# Editing a nanobody against a pyridoxamine 5'-phosphate oxidase N-terminal domain-containing protein

Target, a pyridoxamine 5'-phosphate oxidase N-terminal domain-containing protein from Actinomycetes: MTESARDALLALADEQYVLLTTARRSGDGVPTPVWVARDGDGLVVTTGAEAGKVKRIRHTPRVTLQACDRVGRPRDGAPMIVAHATVHDDEASRAALDAALSEKYGVQYAAIRAMGRLRGRRSPGSVVLRLVAEPEAPGR

Starting nanobody, numbered sequentially along the chain: DVQLQESGGGLVQAGGSLRLSCAASGSISAMLIKGWWRQAPGKEREFVARIDIFDVIGLADSVKGRFTISIDSAENTLALQMNRLKPEDTAVYYCFAFDRGGYWGQGTQVTVSS

In silico complex, binder last:
Amino acid sequence: MTESARDALLALADEQYVLLTTARRSGDGVPTPVWVARDGDGLVVTTGAEAGKVKRIRHTPRVTLQACDRVGRPRDGAPMIVAHATVHDDEASRAALDAALSEKYGVQYAAIRAMGRLRGRRSPGSVVLRLVAEPEAPGR
Amino acid sequence: DVQLQESGGGLVQAGGSLRLSCAASGSISAMLIKGWWRQAPGKEREFVARIDIFDVIGLADSVKGRFTISIDSAENTLALQMNRLKPEDTAVYYCFAFDRGGYWGQGTQVTVSS
Repeated sequence: MTESARDALLALADEQYVLLTTARRSGDGVPTPVWVARDGDGLVVTTGAEAGKVKRIRHTPRVTLQACDRVGRPRDGAPMIVAHATVHDDEASRAALDAALSEKYGVQYAAIRAMGRLRGRRSPGSVVLRLVAEPEAPGR
Repeated sequence: DVQLQESGGGLVQAGGSLRLSCAASGSISAMLIKGWWRQAPGKEREFVARIDIFDVIGLADSVKGRFTISIDSAENTLALQMNRLKPEDTAVYYCFAFDRGGYWGQGTQVTVSS
């Protein structure tokens, strides 16, 4: 991992949408637009625990990220950033994500949370993805 | 401004299945929250199912294990698969989506006979 790789990853925290591409076992990429926020030296994303991207990350944690618009169209000239993704469901990770998304997305995030509370949440239903630049040389 | 149109309602015997569909004039995947509410005669509209922009799914307790919500991005539709239907599921079902404001469909009648 180089300083520039980490810096490029963290710059995505300033983007409203990021295209997260996760791989099928076949190697095919599945692009999905996500919200991201910074947490320390990495990025955090929330998603449904049963989402396909979670299953794909569990078997292939190497992912790519690229700035995009709200429907997932990449920005012209946006660099493709390689990251390592891990899946977390502990309360500390959820709290850190909640704080980071609340600060970055404000009323939009508050609206989603408010509608979730109105339904009487019965299961957590979500996980936290932590994304870091490749921490080691890719010699494997 | 997003327009929503439901389809797939009808009359079905208890224990049967129906699949509701909601077509959207804008990208359904890009909506912050999308889902289904229902309203039985003489009752207030009640939550059935939602999926948010994070792909987090919520279901009302009364439909867990029987109903499944999904998005078909290629067809730009929101679906509700309803299995093991009960007379208590009889209602008008509404598609709902939220972005900067809330949008409702016109509703589709589901009638479950005993």

None of these binders was made or assayed; all structures and binding effects are predictions.

## 1. G102L

With G102L in CDR3, the modelled interface was essentially unchanged. Neither glycine nor leucine made steady contact with the target, so the added hydrophobic bulk apparently had nothing to bury against. Elsewhere, binder R100 came near the like-charged target R70, and binder F54 lost target L101. The starting design remained the current lead.

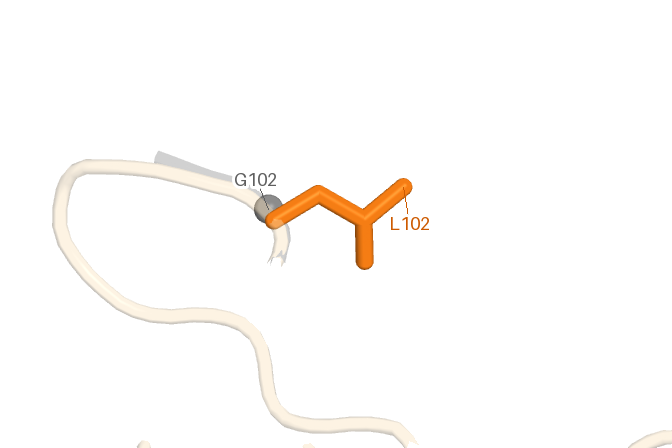
G102L, with no target residue near enough to draw; close-ups show old side chains in gray, new ones in orange and target residues in blue. The close-ups each come from a single predicted structure, whose polar contacts are dashed; the description keeps to bonds found in a majority of the models.

## 2. F96W+D99Q

The CDR3 pair F96W+D99Q made the modelled interface deteriorate. Tryptophan lay against target M115 as phenylalanine had, but neutral glutamine gave up the aspartate's salt bridge to target R70. Binder A30 also lost its backbone hydrogen bond to R70, while binder R50 gained a bond to the target G116 backbone. The loosened hold on R70 was a plausible cause, though neither edit was isolated or kept.

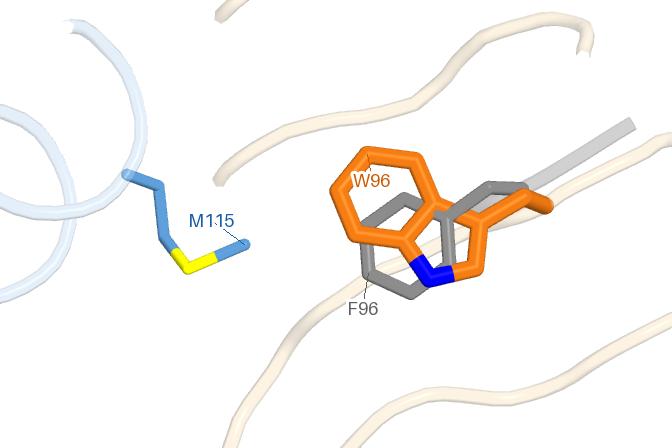
F96W beside target M115.

## 3. V56D+G101K

After V56D in CDR2 and G101K in CDR3, the modelled interface deteriorated. Valine had rested on target S126, whereas neither new charged residue found a steady partner. Binder D61 gained a salt bridge to target R121, but binder A30 again lost its bond to R70. The mutant may have given up more than it gained, and was dropped.

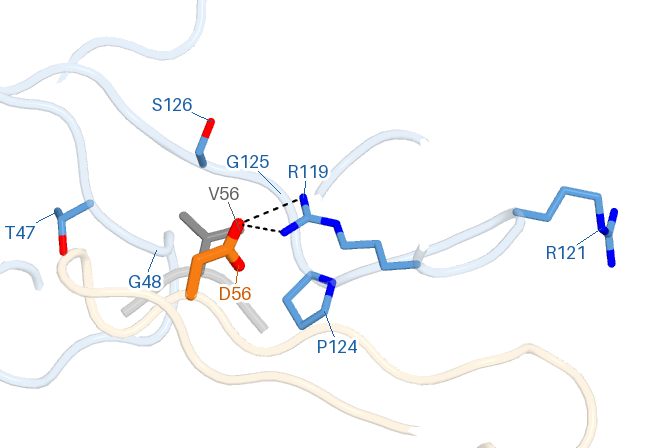
V56D among target T47, G48, R119, R121 and S126.

## 4. L32F+I33V

L32F+I33V, both in CDR1, improved the modelled interface. Each position kept its target partners: W35, Q108 and I112 for residue 32, and I112 and M115 for residue 33. Nearby, binder I53 reached I112 and binder R50 bonded to the target G116 backbone, although binder F54 lost target L101. Redistributing hydrophobic bulk may have seated the loops better on this helix, but the credit could not be divided. This mutant became the current lead.

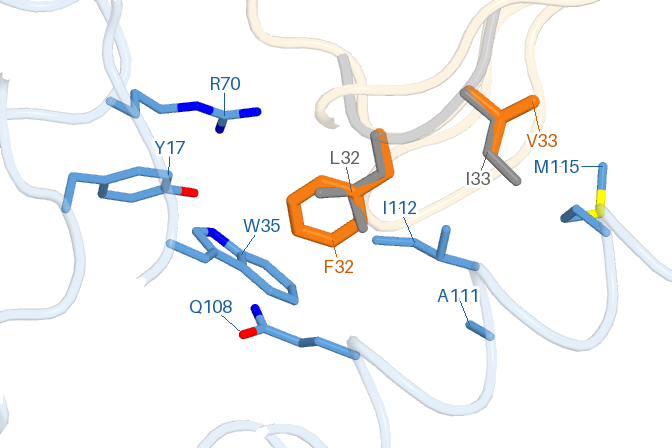
L32F+I33V with target W35, Q108, I112 and M115.

## 5. V33I+F54Y

The modelled interface deteriorated sharply with V33I+F54Y, and no reliable binding arrangement emerged. In the current lead, F54 of CDR2 nestled among target W35, T46, Y109 and I112, its backbone hydrogen-bonded to target T47 and G48. The starting design had accommodated I33, so suspicion fell on the tyrosine, whose hydroxyl might be costly to bury in a largely nonpolar pocket. Both edits were discarded.

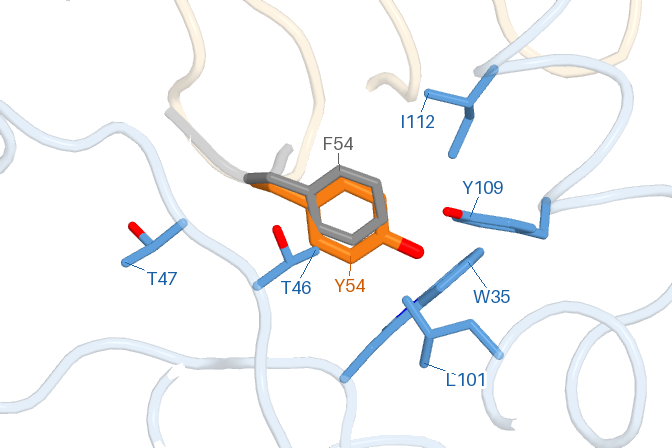
F54Y, laid onto the earlier design's pose, among target W35, T46, L101, Y109 and I112.

## 6. D55T

On its own, D55T in CDR2 caused a large deterioration of the modelled interface and left the nanobody's placement uncertain. The aspartate had formed a salt bridge with target K53, which neutral threonine cannot reproduce. That charge pair probably helped fix the loop beside the F54 pocket. D55 was retained.

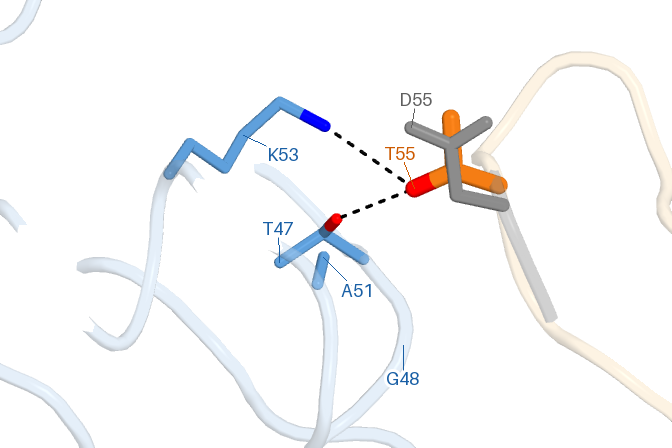
D55T near target T47, G48, A51 and K53.

## 7. F54L+F96S

Combining F54L with F96S made the modelled interface deteriorate severely, again without a dependable pose. Two aromatic rings were removed together, one from the pocket around target W35 and one from target M115. Leucine would fill less space and serine offers little nonpolar surface, so either could have been responsible. The current lead stood.

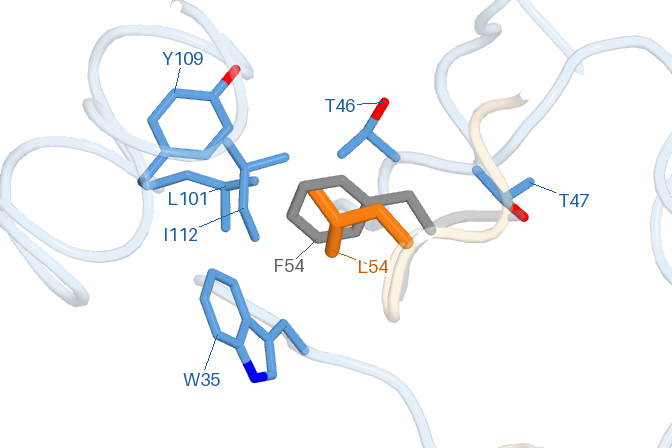
F54L with target W35, T46, L101, Y109 and I112.

## 8. F32L+F98L

The modelled interface improved with F32L+F98L. The restored CDR1 leucine met the same target residues, W35, Q108 and I112, while L98 in CDR3 only grazed target A111 and M115, where the ring had packed. Binder F54 regained target L101, and binder I53 lost I112. The contacts did not clearly explain the gain, though less bulk may have let F54 settle deeper. This became the current lead, differing from the start by I33V+F98L.

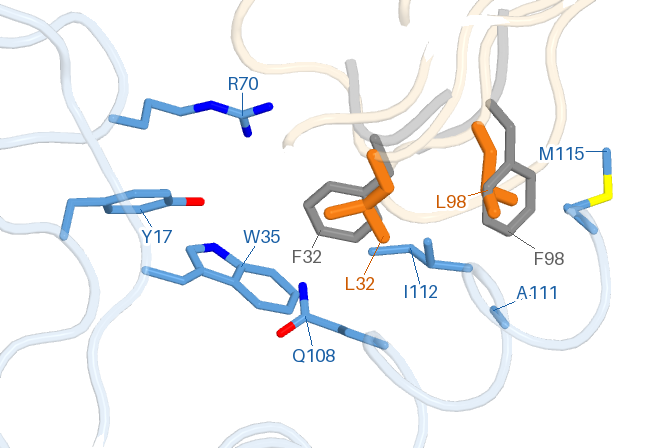
F32L+F98L with target W35, Q108, A111, I112 and M115.

## 9. L32F+G58S

Under L32F+G58S, the modelled interface deteriorated markedly. F32 kept the leucine's partners, but neighbouring V33 lost target I112. In CDR2, G58 had brushed target R121 and R122, and serine held no steady contact. Since F32 had been part of an earlier improvement, position 58 might need glycine's small size or flexibility, or F32 might suit this background less well. Neither edit was carried forward.

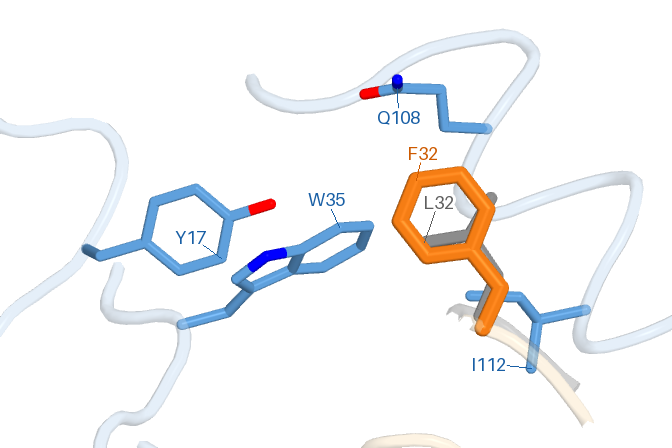
L32F beside target Y17, W35, Q108 and I112.

## 10. I57Q

I57Q in CDR2 left the modelled interface about where it was. Isoleucine had only skimmed target R122 and S123, and glutamine made no lasting contact, suggesting a peripheral position that tolerates a polar side chain. The current lead kept I57.

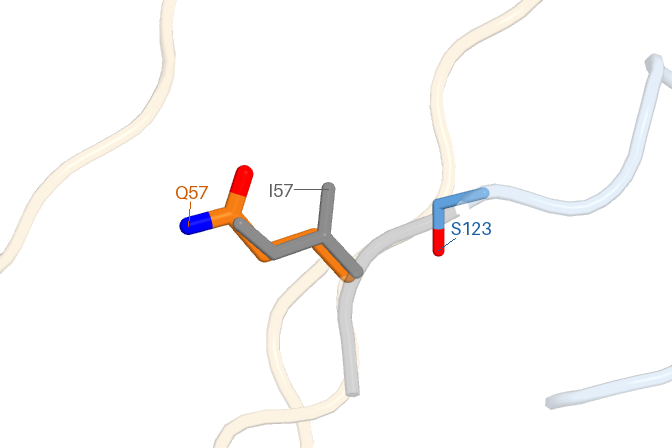
I57Q near target S123.

## 11. V33I+F54H

A large deterioration of the modelled interface followed V33I+F54H. I33 met target I112 and M115 just as valine had. Histidine preserved the backbone bonds to target T47 and G48 and the packing with W35, T46 and I112, but no longer reached L101 or Y109. Binder V56 picked up target G48. The smaller, more polar ring probably filled the pocket poorly, although V33I could have contributed. The mutant was set aside.

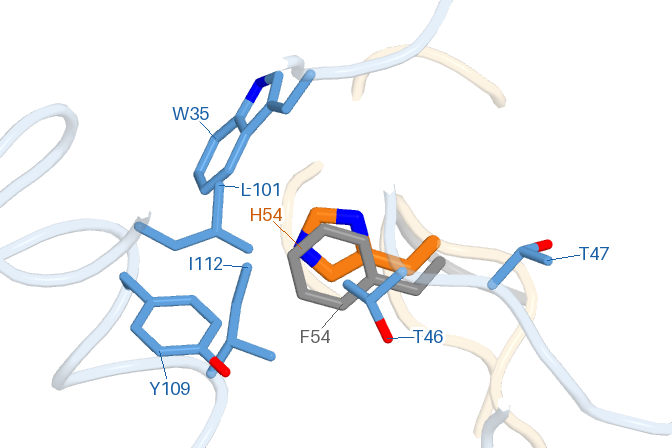
F54H among target W35, T46, T47, L101, Y109 and I112.

## 12. M31F+F54I

M31F+F54I made the modelled interface deteriorate steeply. In CDR1, residue 31 lost its faint contact with target R70, and L32 lost target I112. I54 kept target W35, T46, I112 and the bond to T47, but lost L101, Y109 and the backbone bond to G48. Hydrophobicity alone seemed insufficient here, perhaps because a β-branched side chain lacks the ring's reach and constrains the backbone. Neither edit was isolated, and the current lead was unchanged.

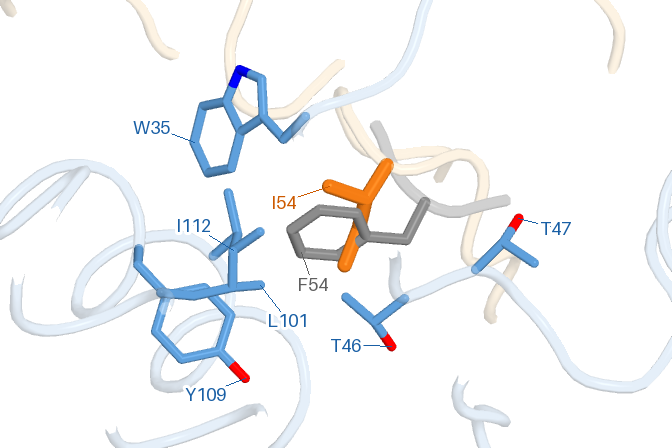
F54I among target W35, T46, T47, L101, Y109 and I112.

## 13. R50L

The single CDR2 edit R50L improved the modelled interface. Arginine had lain against target M115 and G116 and bonded to the G116 backbone; leucine kept only M115. Around it, binder F47 moved from target R119 to L118, binder V56 met R119, and binder K64 hydrogen-bonded to target S123. Removing a positive charge near the target's arginine-rich loop, while preserving nonpolar packing, probably outweighed the lost bond. This mutant became the current lead.

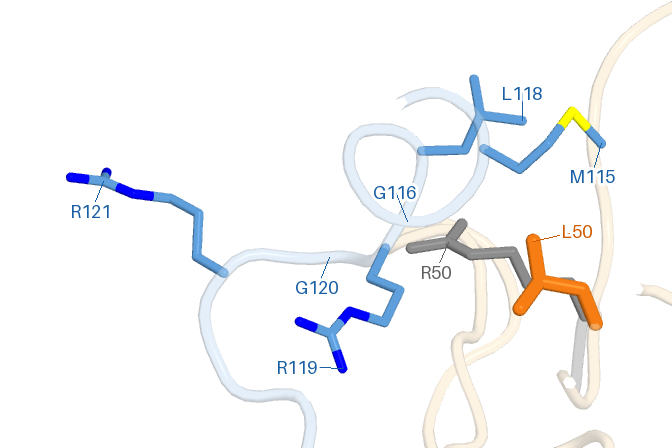
R50L with target M115, G116, L118, R119, G120 and R121.

## 14. D52G+D55Y

With D52G+D55Y in CDR2, the modelled interface deteriorated badly. Glycine gave up the aspartate's contact with target I112, and tyrosine replaced the salt bridge to target K53 with packing on R70 and V71. The nanobody shifted: its L32 left target W35, its V33 left I112, and its K34 approached the like-charged R70. New hydrogen bonds from binder M31 and W37 evidently did not compensate. The result echoed D55T, though D52G may have shared the blame, and both edits were rejected.

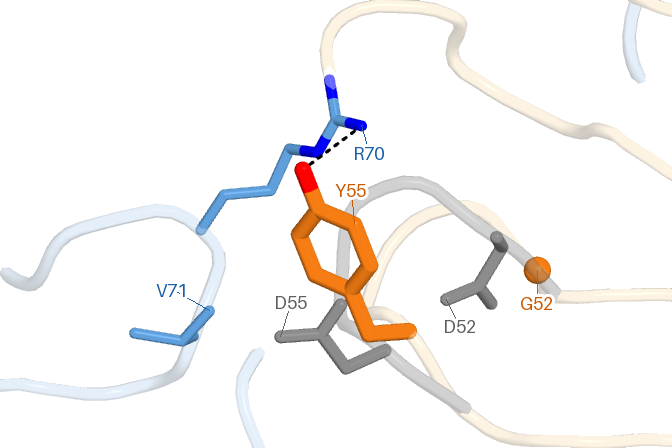
D52G+D55Y near target R70 and V71, with the old binder laid onto the new pose.

## 15. L50V

L50V alone brought a large deterioration of the modelled interface. Valine, one carbon shorter, lost steady contact with target M115, which both arginine and leucine had reached. The position therefore seemed to need length as well as nonpolar character. L50 stayed.

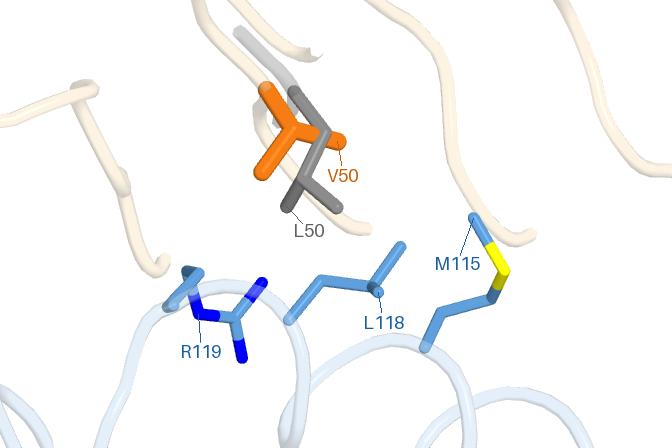
L50V beside target M115, L118 and R119.

## 16. L32M+G58Y

The modelled interface deteriorated greatly with L32M+G58Y. Methionine kept target W35 and I112 but lost Q108. Where glycine had lightly touched target R119 and S123, tyrosine pressed against G116, R119 and P124. Binder framework residues W37 and F47 switched from target L118 to R119, and binder V33 lost I112. The ring may have wedged the surfaces out of register, although L32M was not tested separately. The mutant was not kept.

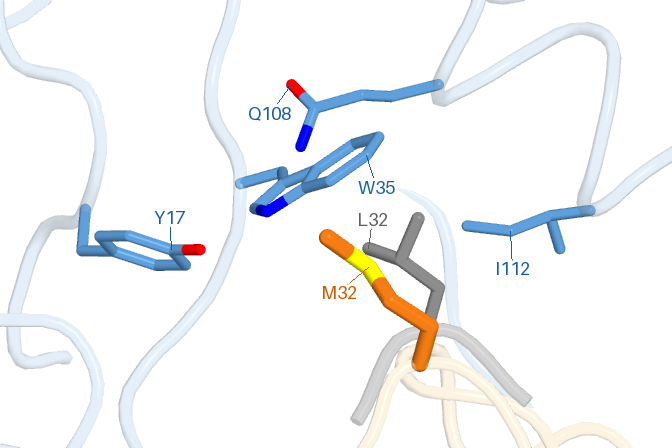
L32M with target Y17, W35, Q108 and I112.

## 17. S27F+D52I

S27F+D52I led the modelled interface to deteriorate. In CDR1, F27 turned a glancing contact with target V71 into packing, and I52 added target M115 to its contact with I112. However, binder V33 lost I112, and binder F54 traded target T46 and L101 for P33 and V34, while binder D55 gained target A51. The extra hydrophobic contacts apparently came at the cost of F54's fit. Neither edit was adopted.

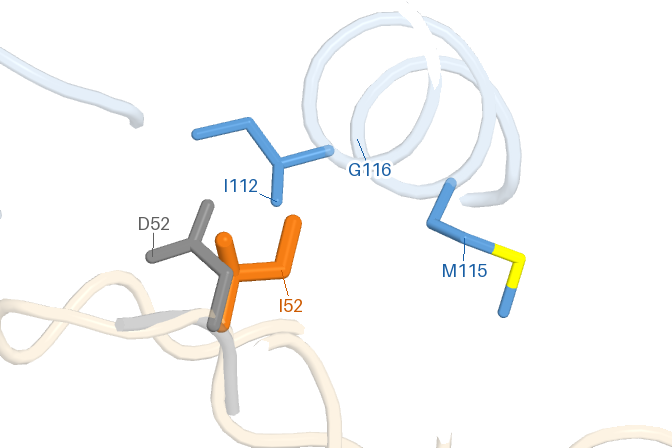
D52I beside target I112, M115 and G116.

## The final design

The best design was mutant 13, carrying I33V+R50L+F98L. Its modelled interface was confidently placed and greatly improved over the start.

Final sequence: DVQLQESGGGLVQAGGSLRLSCAASGSISAMLVKGWWRQAPGKEREFVALIDIFDVIGLADSVKGRFTISIDSAENTLALQMNRLKPEDTAVYYCFALDRGGYWGQGTQVTVSS

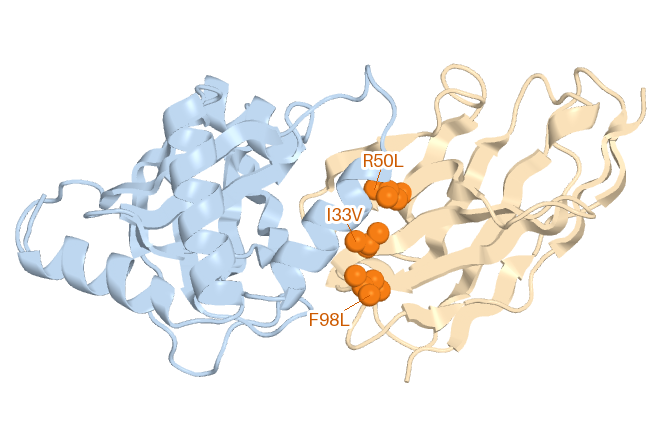
The final complex, with the target pale blue, the binder pale orange and side chains that differ from the start as orange spheres.

## What the predictions favor for this target

The predictions favored phenylalanine at binder position 54, filling the pocket of target W35, T46, L101, Y109 and I112, with backbone bonds to T47 and G48. Beside it they favored D55, paired with target K53. Every mutant that replaced either fared much worse, though only D55 was changed alone.

Along the target helix from Q108 to L118, the preference was for well-fitted nonpolar side chains: binder L32 and V33 against I112, L50 and F96 against M115, and framework W37 and F47 against L118. Position 50 did best with leucine, uncharged yet long enough to reach. Polar anchors lay at the edges, where binder D99 and the A30 backbone held target R70, and binder L59 and K64 bonded to the target G120 backbone.

The models argued against neutralizing D55, or using valine or arginine at position 50. Less certainly, since those edits came in pairs, they disfavored replacing D52, G58 or D99. The edits at binder positions 57 and 102 made little difference, and added contacts brought no benefit when they came with disturbed packing around target W35 and I112.